An asparagine in the loop that follows a helix is the polar focus of this site, with a leucine near the helix end offering a greasy patch beside it. The target is a transcriptional regulator of the XRE family from Chitinophaga, and the chain shown may be one domain of it. The binder is a nanobody. Nothing here is measured: the structures are models, and computation alone judges whether each change strengthens, weakens or leaves unaltered the binding.

Target sequence: MAEISKIDRYIIDKVRERRLELNITQVDLSLRLEKSDKYISQFESYKTGRRYSAFMINEIAKALDCSPRDFWPEKAL

Starting binder sequence: QVQLQESGGGLVQAGGSLRLSCAASGSISSIDMMTWYRQAPGKQREWVATMLSDGATYYASSVEGRFTLSRDNAKNTVYLQMNSLKPEDTAVYYCNLADRRGNYWGQGTQVTVSS

The predicted pose of the binder on its target:
């Protein structure tokens, strides 16, 4: 079973934080990204080993009205 | 239709505790999340804490470790236990319920923490 990397977990956590700040559900964000309604929940569970691609990080930032840089740590992990 | 009623606010000294309640009534199926926000005078509304439908809880960094969400499914009520209160926690606290159809807001309950 693949373990989630520190950076992938950080990015997932920062996306969730921004989503919650905006009062956007997992389903709503999934649909804004034109994915199945379980898309975001699969990442936030950490159990699937999924990671957001660079493309999806950019699309998520657009959907959440923020910079893609907001999801990355200041220094390498 | 969902209606939300907050309660449990009041005046408390710094270091004290309060428990806020958010009681939901009406058609309560398909709730995606229940969230507490707060707003101090002259400031933007701030996210405080969220409980998802599966019971997972998340907290703003400013309150993590001090505030705890819980729920009573029999009463359709979510609680926010606020411990180690600080003057900067002074605000009107609002409960929000979100589902696919929209957002429902309570009227808010005032929390005042004196130094």
């Amino acid at each position: 079973m693949a373990e989630i990397s520190k950076i992938d977990r950080y990015i997932i956590d920062k996306v969730r934080e921004r989503r919650l700040e905006l009062n956007i559900t997992q389903v709503d964000l999934s649909l804004r990204l034109e994915k199945s309604d379980k898309y975001i929940s699969q990442f936030e569970s950490y159990k699937t080993g999924r990671r957001y691609s660079a493309f999806m990080i950019n699309e998520i930032a657009k959907a959440l009205d923020c910079s893609p840089r907001d999801f990355w740590p200041e220094k390498a992990l | 239709q969902v209606q939300l009623q907050e309660s449990g606010g009041g005046l408390v000294q710094a270091g004290g505790s309060l428990r806020l309640s958010c009681a939901a009534s009406g058609s309560i199926s398909s709730i995606d999340m229940m969230t507490w926000y707060r707003q101090a005078p002259g400031k933007q509304r701030e996210w405080v804490a969220t409980m998802l439908s599966d019971g997972a809880t998340y907290y703003a960094s400013s309150v993590e470790g001090r505030f705890t969400l819980s729920r009573d499914n029999a009463k359709n009520t979510v609680y926010l236990q606020m411990n180690s209160l600080k003057p900067e926690d002074t605000a009107v606290y609002y409960c929000n319920l979100a589902d696919r159809r929209g957002n429902y807001w309570g009227q808010g309950t005032q929390v005042t923490v004196s130094s």

Numbering is sequential along each chain. The asparagine is target N23, and binder Y37, N96 and N103 all hydrogen-bond to it in the starting model. Binder M33, in CDR1, packs against target N23, I24 and T25. Target L20 is covered by binder W47, T50 and Y58, and Y58 also lies against target R16. Around this patch the target carries positive charge at R16 and R19 and negative charge at E17, E21 and E44. Each variant below is compared with the template, meaning the best design so far.

### Variant 1: M33S

Replacing binder M33 with serine gives a poorer predicted binder, and the template keeps its methionine. M33 lies in CDR1 against target N23, I24 and T25. The model offers no trustworthy placement for S33, so its new contacts cannot be read. A likely reason is that serine is too short and polar to replace methionine's nonpolar bulk.

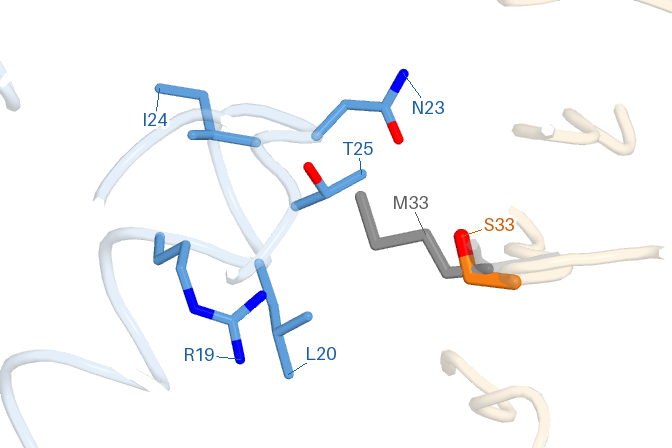
M33S, with the old side chain in gray, the new one in orange and target residues R19, L20, N23, I24 and T25 in blue; the variant is laid onto the earlier pose. Only one of the repeated predictions is pictured each time, with dashes for its possible hydrogen bonds; the discussion ignores those that don't recur across predictions.

### Variant 2: A98V

With valine in place of A98 in CDR3, the variant is predicted to bind more tightly, and V98 enters the template. Alanine makes only slight contact with target N23 and T25, and so does valine. Elsewhere, binder W47 gains packing against target E17 while binder D32 loses its packing on target T25. These small shifts do not clearly explain the gain.

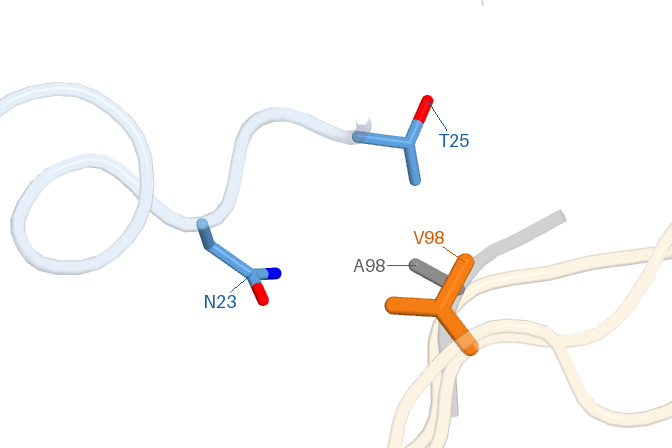
A98V beside target residues N23 and T25.

### Variant 3: M33I

This replacement returns to binder position 33, now with isoleucine, and is predicted to bind far more weakly. The template stays as it is. M33 packs on target N23 and T25 in this comparison, whereas I33 has no reliable modelled position. Isoleucine is nonpolar too, so loss of greasy character cannot be the cause; its branched shape may suit this version of the loop less well.

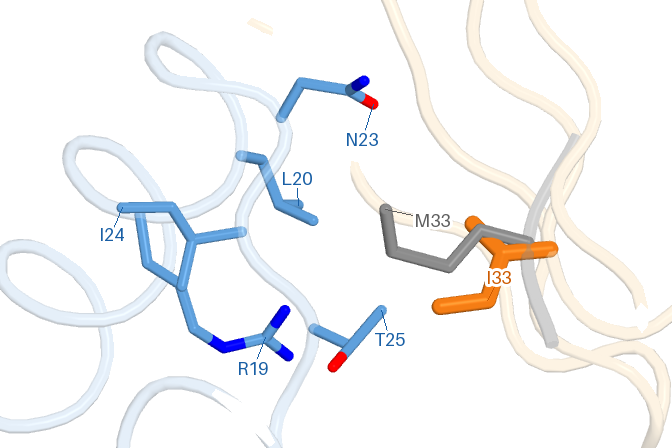
M33I near target residues R19, L20, N23, I24 and T25, with the variant laid onto the earlier pose.

### Variant 4: L52D and Y58V

Two CDR2 replacements, made together, give a better predicted binder, and both are carried forward. Binder L52 only grazes target Q26. In its place, D52 packs on target R16 and forms salt bridges with R16 and R19, though it also sits near the like charge of target E44. V58 keeps the packing on target R16 and L20 that Y58 had. Binder D54 gains a salt bridge with R16, while binder Y37 and N103 lose their hydrogen bonds to target N23. The new charge pairing plausibly outweighs those losses, but the pair is not separated, so neither replacement can take the credit alone.

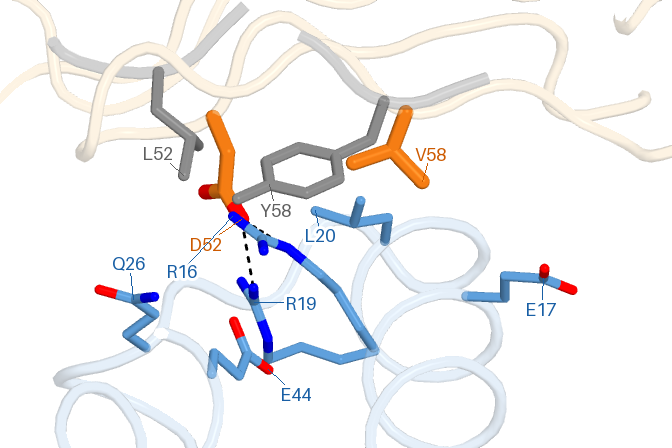
L52D and Y58V with target residues R16, E17, R19, L20, Q26 and E44.

### Variant 5: M33I and A56Y

Isoleucine comes back at binder position 33, this time with tyrosine at position 56 in CDR2, and the pair is predicted to bind more tightly. Both join the template. I33 now packs on target L20, N23, I24 and T25, one residue more than M33 reaches. A56 hardly meets target R16, while Y56 packs on both R16 and L20. Binder T35 gains a hydrogen bond to target N23, T50 gains one to the backbone of L20, and D32 packs on T25 again; W47 gives up its packing on L20. The large aromatic ring of Y56 probably helps cover the patch, but the setting differs from that of variant 3, and the share due to each replacement is unknown.

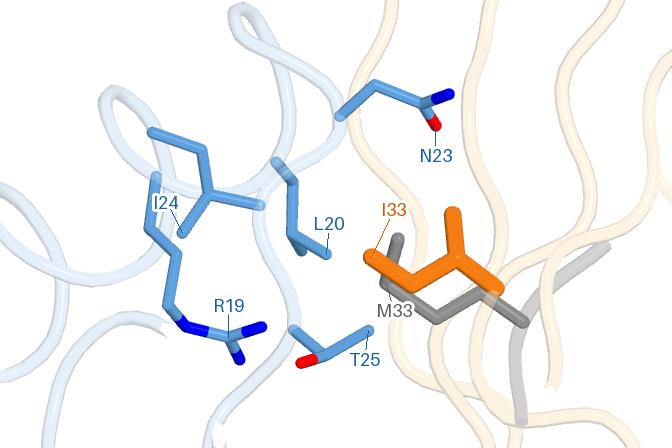
M33I, from the paired variant, with target residues R19, L20, N23, I24 and T25.

### Variant 6: G102A

Alanine in place of binder G102, in CDR3, makes a far poorer predicted binder, so the glycine stays. G102 has no steady contact with the target, and A102 only brushes target T25. The larger change is that the whole binder adopts a different pose. Glycine is the smallest and most flexible residue, and the loop may depend on that here.

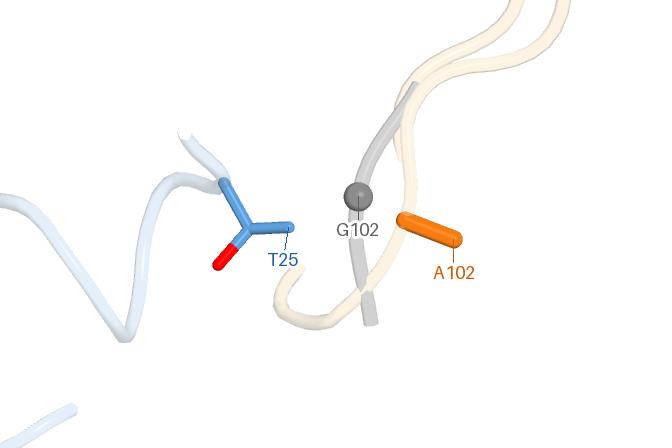
G102A near target residue T25, with the old binder laid onto the new pose.

### Variant 7: D52W and Y56Q

With tryptophan at binder position 52 and glutamine at 56, predicted binding is far weaker, and neither is kept. In the template D52 packs on target R16 and L20 and forms salt bridges with R16 and R19, while Y56 packs on R16 and L20. Neither new side chain can be placed with confidence. The pair removes both the negative charge and the aromatic ring, which is the probable cause, though the two effects cannot be told apart.

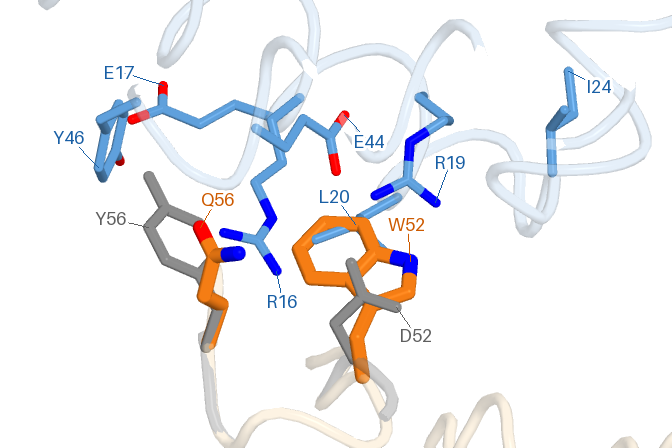
D52W and Y56Q among target residues R16, E17, R19, L20, I24, E44 and Y46, with the variant laid onto the earlier pose.

### Variant 8: D52G and Y56R

Glycine at binder position 52 together with arginine at 56 is again a far poorer predicted binder, and the template is unchanged. Glycine has no side chain to pair with target R16 and R19. Arginine would bring positive charge to a spot where Y56 packs against the positive R16. The model leaves both residues without a dependable position, so these are inferences from chemistry, not from new contacts.

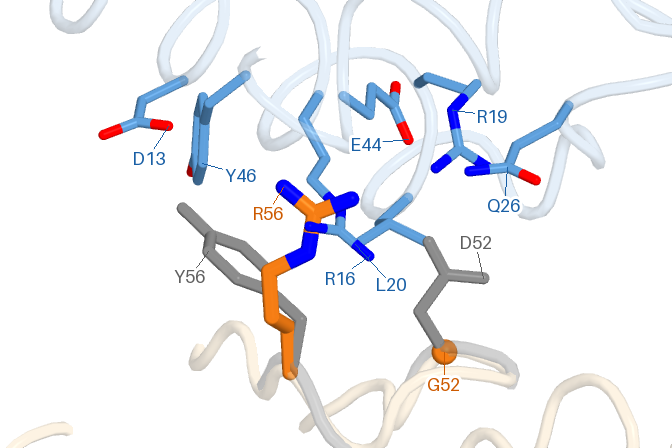
D52G and Y56R near target residues D13, R16, R19, L20, Q26, E44 and Y46, with the variant laid onto the earlier pose.

### Variant 9: I33V and Y56F

Two conservative replacements, valine for I33 and phenylalanine for Y56, are predicted to bind more weakly, though the drop is not among the large ones. The template keeps I33 and Y56. V33 still packs on target L20 and T25 but no longer on N23 and I24. F56 retains R16 and L20 and adds packing on E17. The lost contacts point to valine's smaller size as the likelier problem, yet the pairing leaves this open.

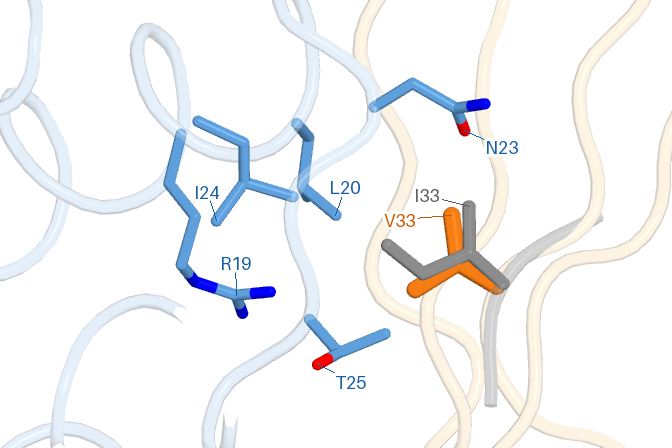
I33V, from the paired variant, with target residues R19, L20, N23, I24 and T25.

### Variant 10: T50F

Putting phenylalanine at binder position 50 in CDR2 lowers predicted binding by a large margin, and T50 remains. The threonine is small, packs on target L20 and hydrogen-bonds to the backbone of that same residue. F50 has no settled place in the model. Phenylalanine is much bulkier and its side chain cannot form such a hydrogen bond, either of which could account for the result.

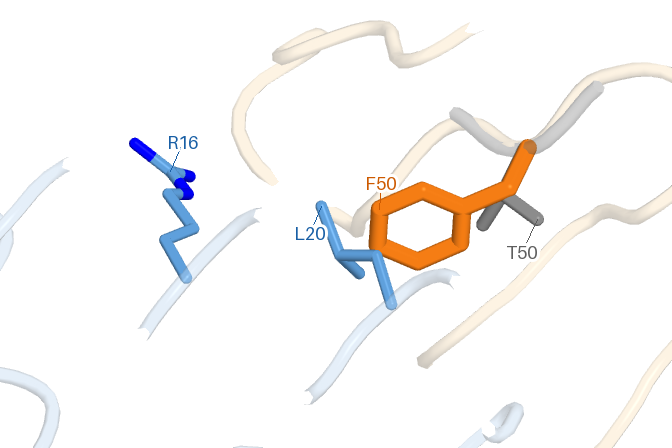
T50F beside target residues R16 and L20, with the variant laid onto the earlier pose.

### Variant 11: Y56D

Aspartate alone at binder position 56 is predicted to bind far more weakly, and Y56 is retained. Tyrosine packs on target R16 and L20; the position of D56 is too uncertain to interpret. A negative charge might be expected to suit R16, so its failure suggests that the tyrosine's broad aromatic surface matters more here than charge.

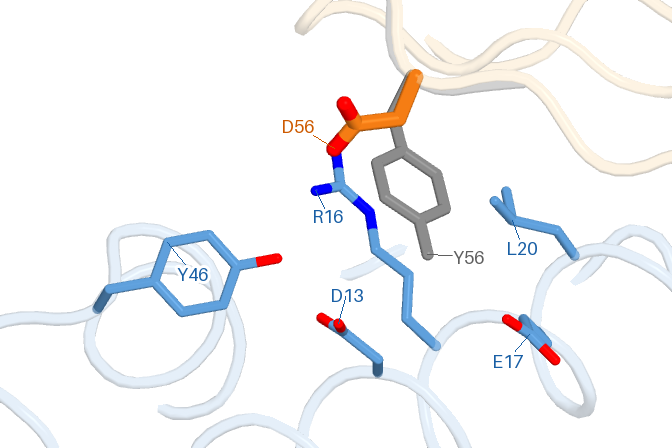
Y56D near target residues D13, R16, E17, L20 and Y46, with the variant laid onto the earlier pose.

### Variant 12: T35S and Y56K

Serine for T35 in CDR1 and lysine for Y56 in CDR2 together make a far poorer predicted binder, and neither is adopted. S35 preserves the hydrogen bond to target N23 that T35 makes. K56 still packs on target R16 but loses L20. The contacts therefore point towards position 56, where lysine has no aromatic ring to cover the leucine, although T35S is not tested alone.

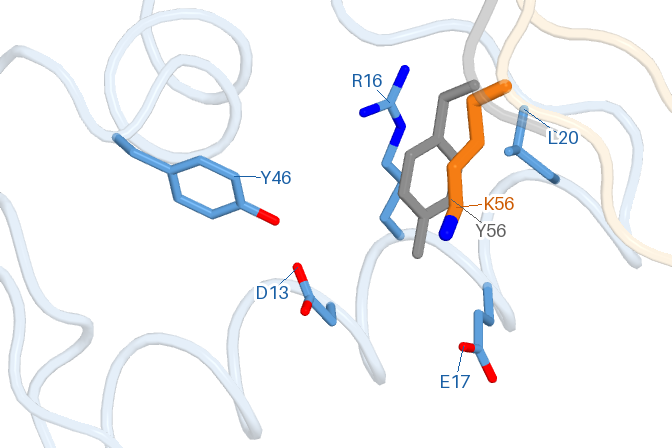
Y56K, from the paired variant, with target residues D13, R16, E17, L20 and Y46.

### Variant 13: I33K

Lysine at binder position 33 causes a large predicted loss of binding, and the template holds on to I33. The isoleucine packs on target L20, N23, I24 and T25, whereas K33 cannot be located reliably. A charged side chain is probably a poor exchange for a nonpolar one in this largely uncharged stretch of the target.

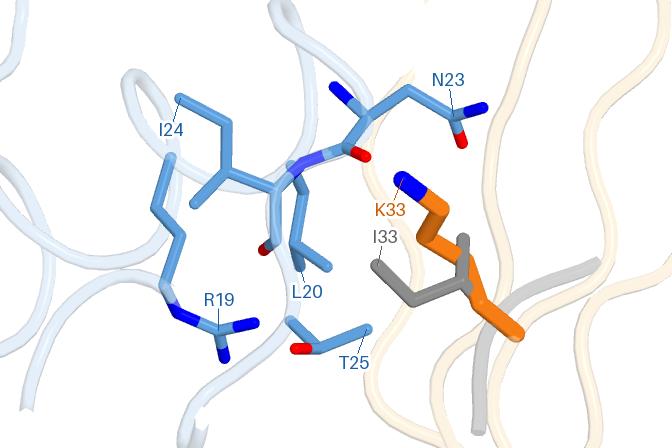
I33K near target residues R19, L20, N23, I24 and T25, with the variant laid onto the earlier pose.

### Variant 14: D52Y and Y56D

Here binder position 52 becomes tyrosine and position 56 aspartate, and the result is a far poorer predicted binder. Both original residues stay. The salt bridges from D52 to target R16 and R19 have no equivalent in tyrosine, and the modelled positions of Y52 and D56 are both unreliable. Y56D is already very damaging alone in variant 11, so it may suffice to explain this outcome; the effect of D52Y remains hidden.

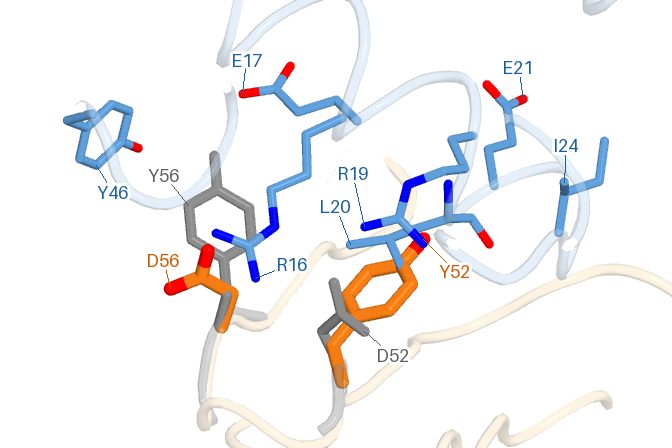
D52Y and Y56D among target residues R16, E17, R19, L20, E21, I24 and Y46, with the variant laid onto the earlier pose.

### Variant 15: T50W and V98T

Tryptophan at binder position 50, joined by threonine at 98, is predicted to bind far more weakly, and the template is untouched. T50 packs on target L20 and hydrogen-bonds to its backbone, while V98 makes only slight contact with N23 and T25. Neither replacement has a clear position in the model. As with phenylalanine in variant 10, a large aromatic side chain at 50 is the likelier source of trouble, but this pair does not prove it.

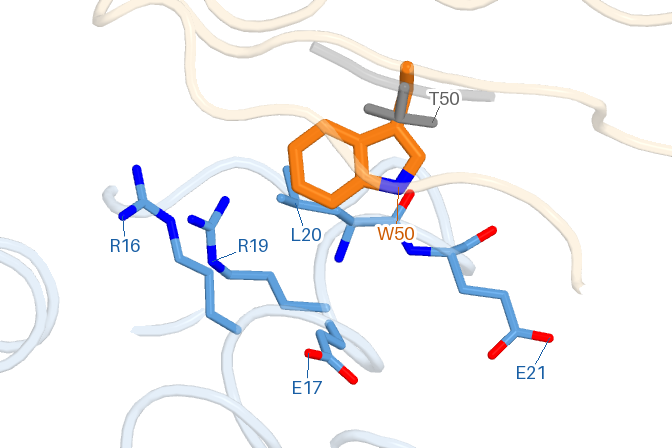
T50W, from the paired variant, with target residues R16, E17, R19, L20 and E21; the variant is laid onto the earlier pose.

### Variant 16: D52L and Y56R

Leucine at binder position 52 with arginine at 56 is another far poorer predicted binder, so D52 and Y56 persist. Leucine, the starting residue at 52, cannot form the salt bridges that D52 makes with target R16 and R19, and arginine lacks the aromatic ring that packs on R16 and L20. Neither new side chain is confidently placed, and their separate effects are unresolved.

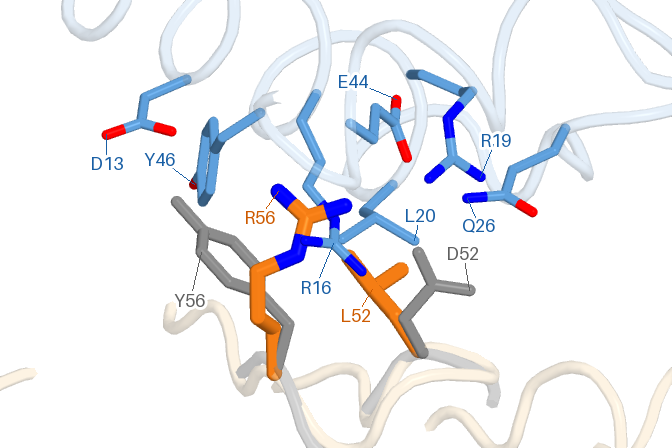
D52L and Y56R near target residues D13, R16, R19, L20, Q26, E44 and Y46, with the variant laid onto the earlier pose.

### Variant 17: I33L

Leucine for isoleucine at binder position 33 gives a better predicted binder, and L33 replaces I33 in the template. L33 packs on target N23, I24 and T25 but no longer on L20, and binder D32 loses its packing on T25. The contact list thus shrinks while the prediction improves, so the contacts do not explain the gain. Leucine does keep the nonpolar character and size of isoleucine.

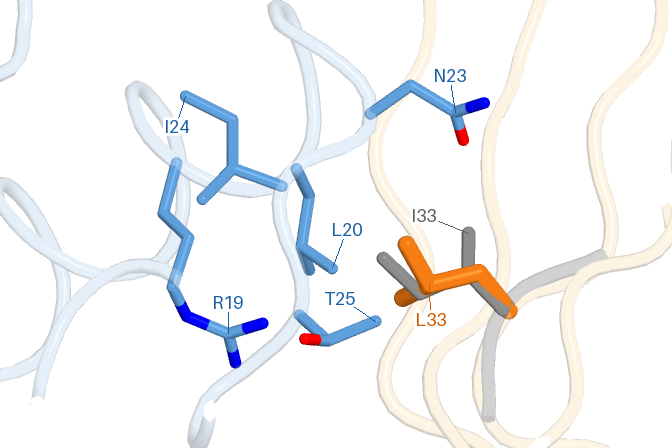
I33L with target residues R19, L20, N23, I24 and T25.

### Variant 18: V98T

Threonine in place of binder V98 leaves predicted binding essentially unchanged, and the template keeps valine. Both side chains only skim target N23 and T25. They are similar in size, which may be why exchanging a nonpolar group for a polar one matters so little at this lightly used position.

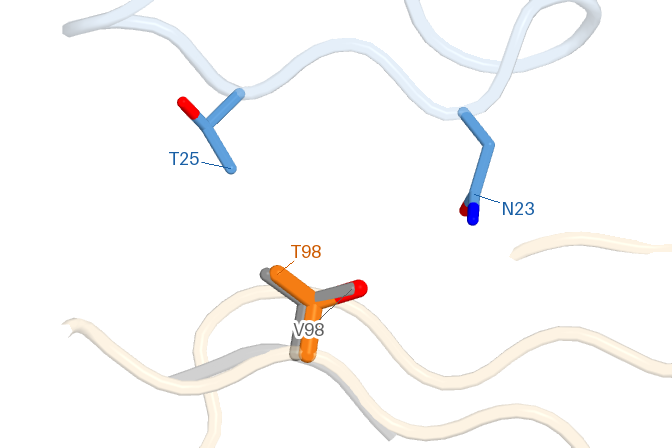
V98T beside target residues N23 and T25.

### The final design

The best design is the template that emerges from variant 17. It carries M33L, L52D, A56Y, Y58V and A98V relative to the start, and is a far better predicted binder than the starting design.

Final binder sequence: QVQLQESGGGLVQAGGSLRLSCAASGSISSIDLMTWYRQAPGKQREWVATMDSDGYTVYASSVEGRFTLSRDNAKNTVYLQMNSLKPEDTAVYYCNLVDRRGNYWGQGTQVTVSS

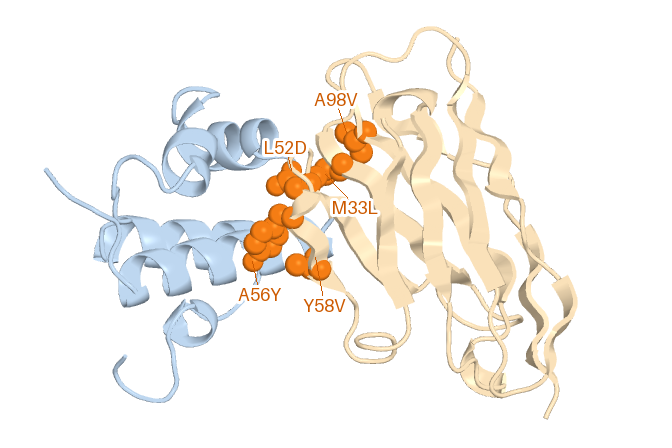
The whole final complex, with the target in pale blue, the binder in pale orange and the side chains that differ from the start as orange spheres.

### What this target wants from a binder

The predictions favor a binder that joins a nonpolar CDR1 contact to a charged and aromatic CDR2. At binder position 33, a medium-sized nonpolar side chain suits target N23, I24 and T25, with leucine the best seen. Serine and lysine fare poorly, and valine does too, though only in a pair. Isoleucine depends on its surroundings: poor in one template, acceptable in another alongside Y56.

At position 52, aspartate answers target R16 and R19 with salt bridges, despite the nearby E44. Uncharged replacements there all accompany changes at 56, so the evidence for aspartate is suggestive. Position 56 favors tyrosine, which in the final model packs on target D13, R16 and L20 and hydrogen-bonds to E17. Aspartate is damaging there by itself; glutamine, lysine and arginine appear only in poor pairs.

Position 50 favors a small side chain that can hydrogen-bond to the backbone of target L20, and large aromatics are best avoided. Valine at 58 packs on E17 and L20, but its benefit is not separated from that of D52. Binder T35 and N96 hydrogen-bond to target N23, and D54 pairs with R16, so all three look worth keeping, though N96 and D54 are never varied. Glycine at 102 is best left alone, while position 98 accepts valine or threonine about equally.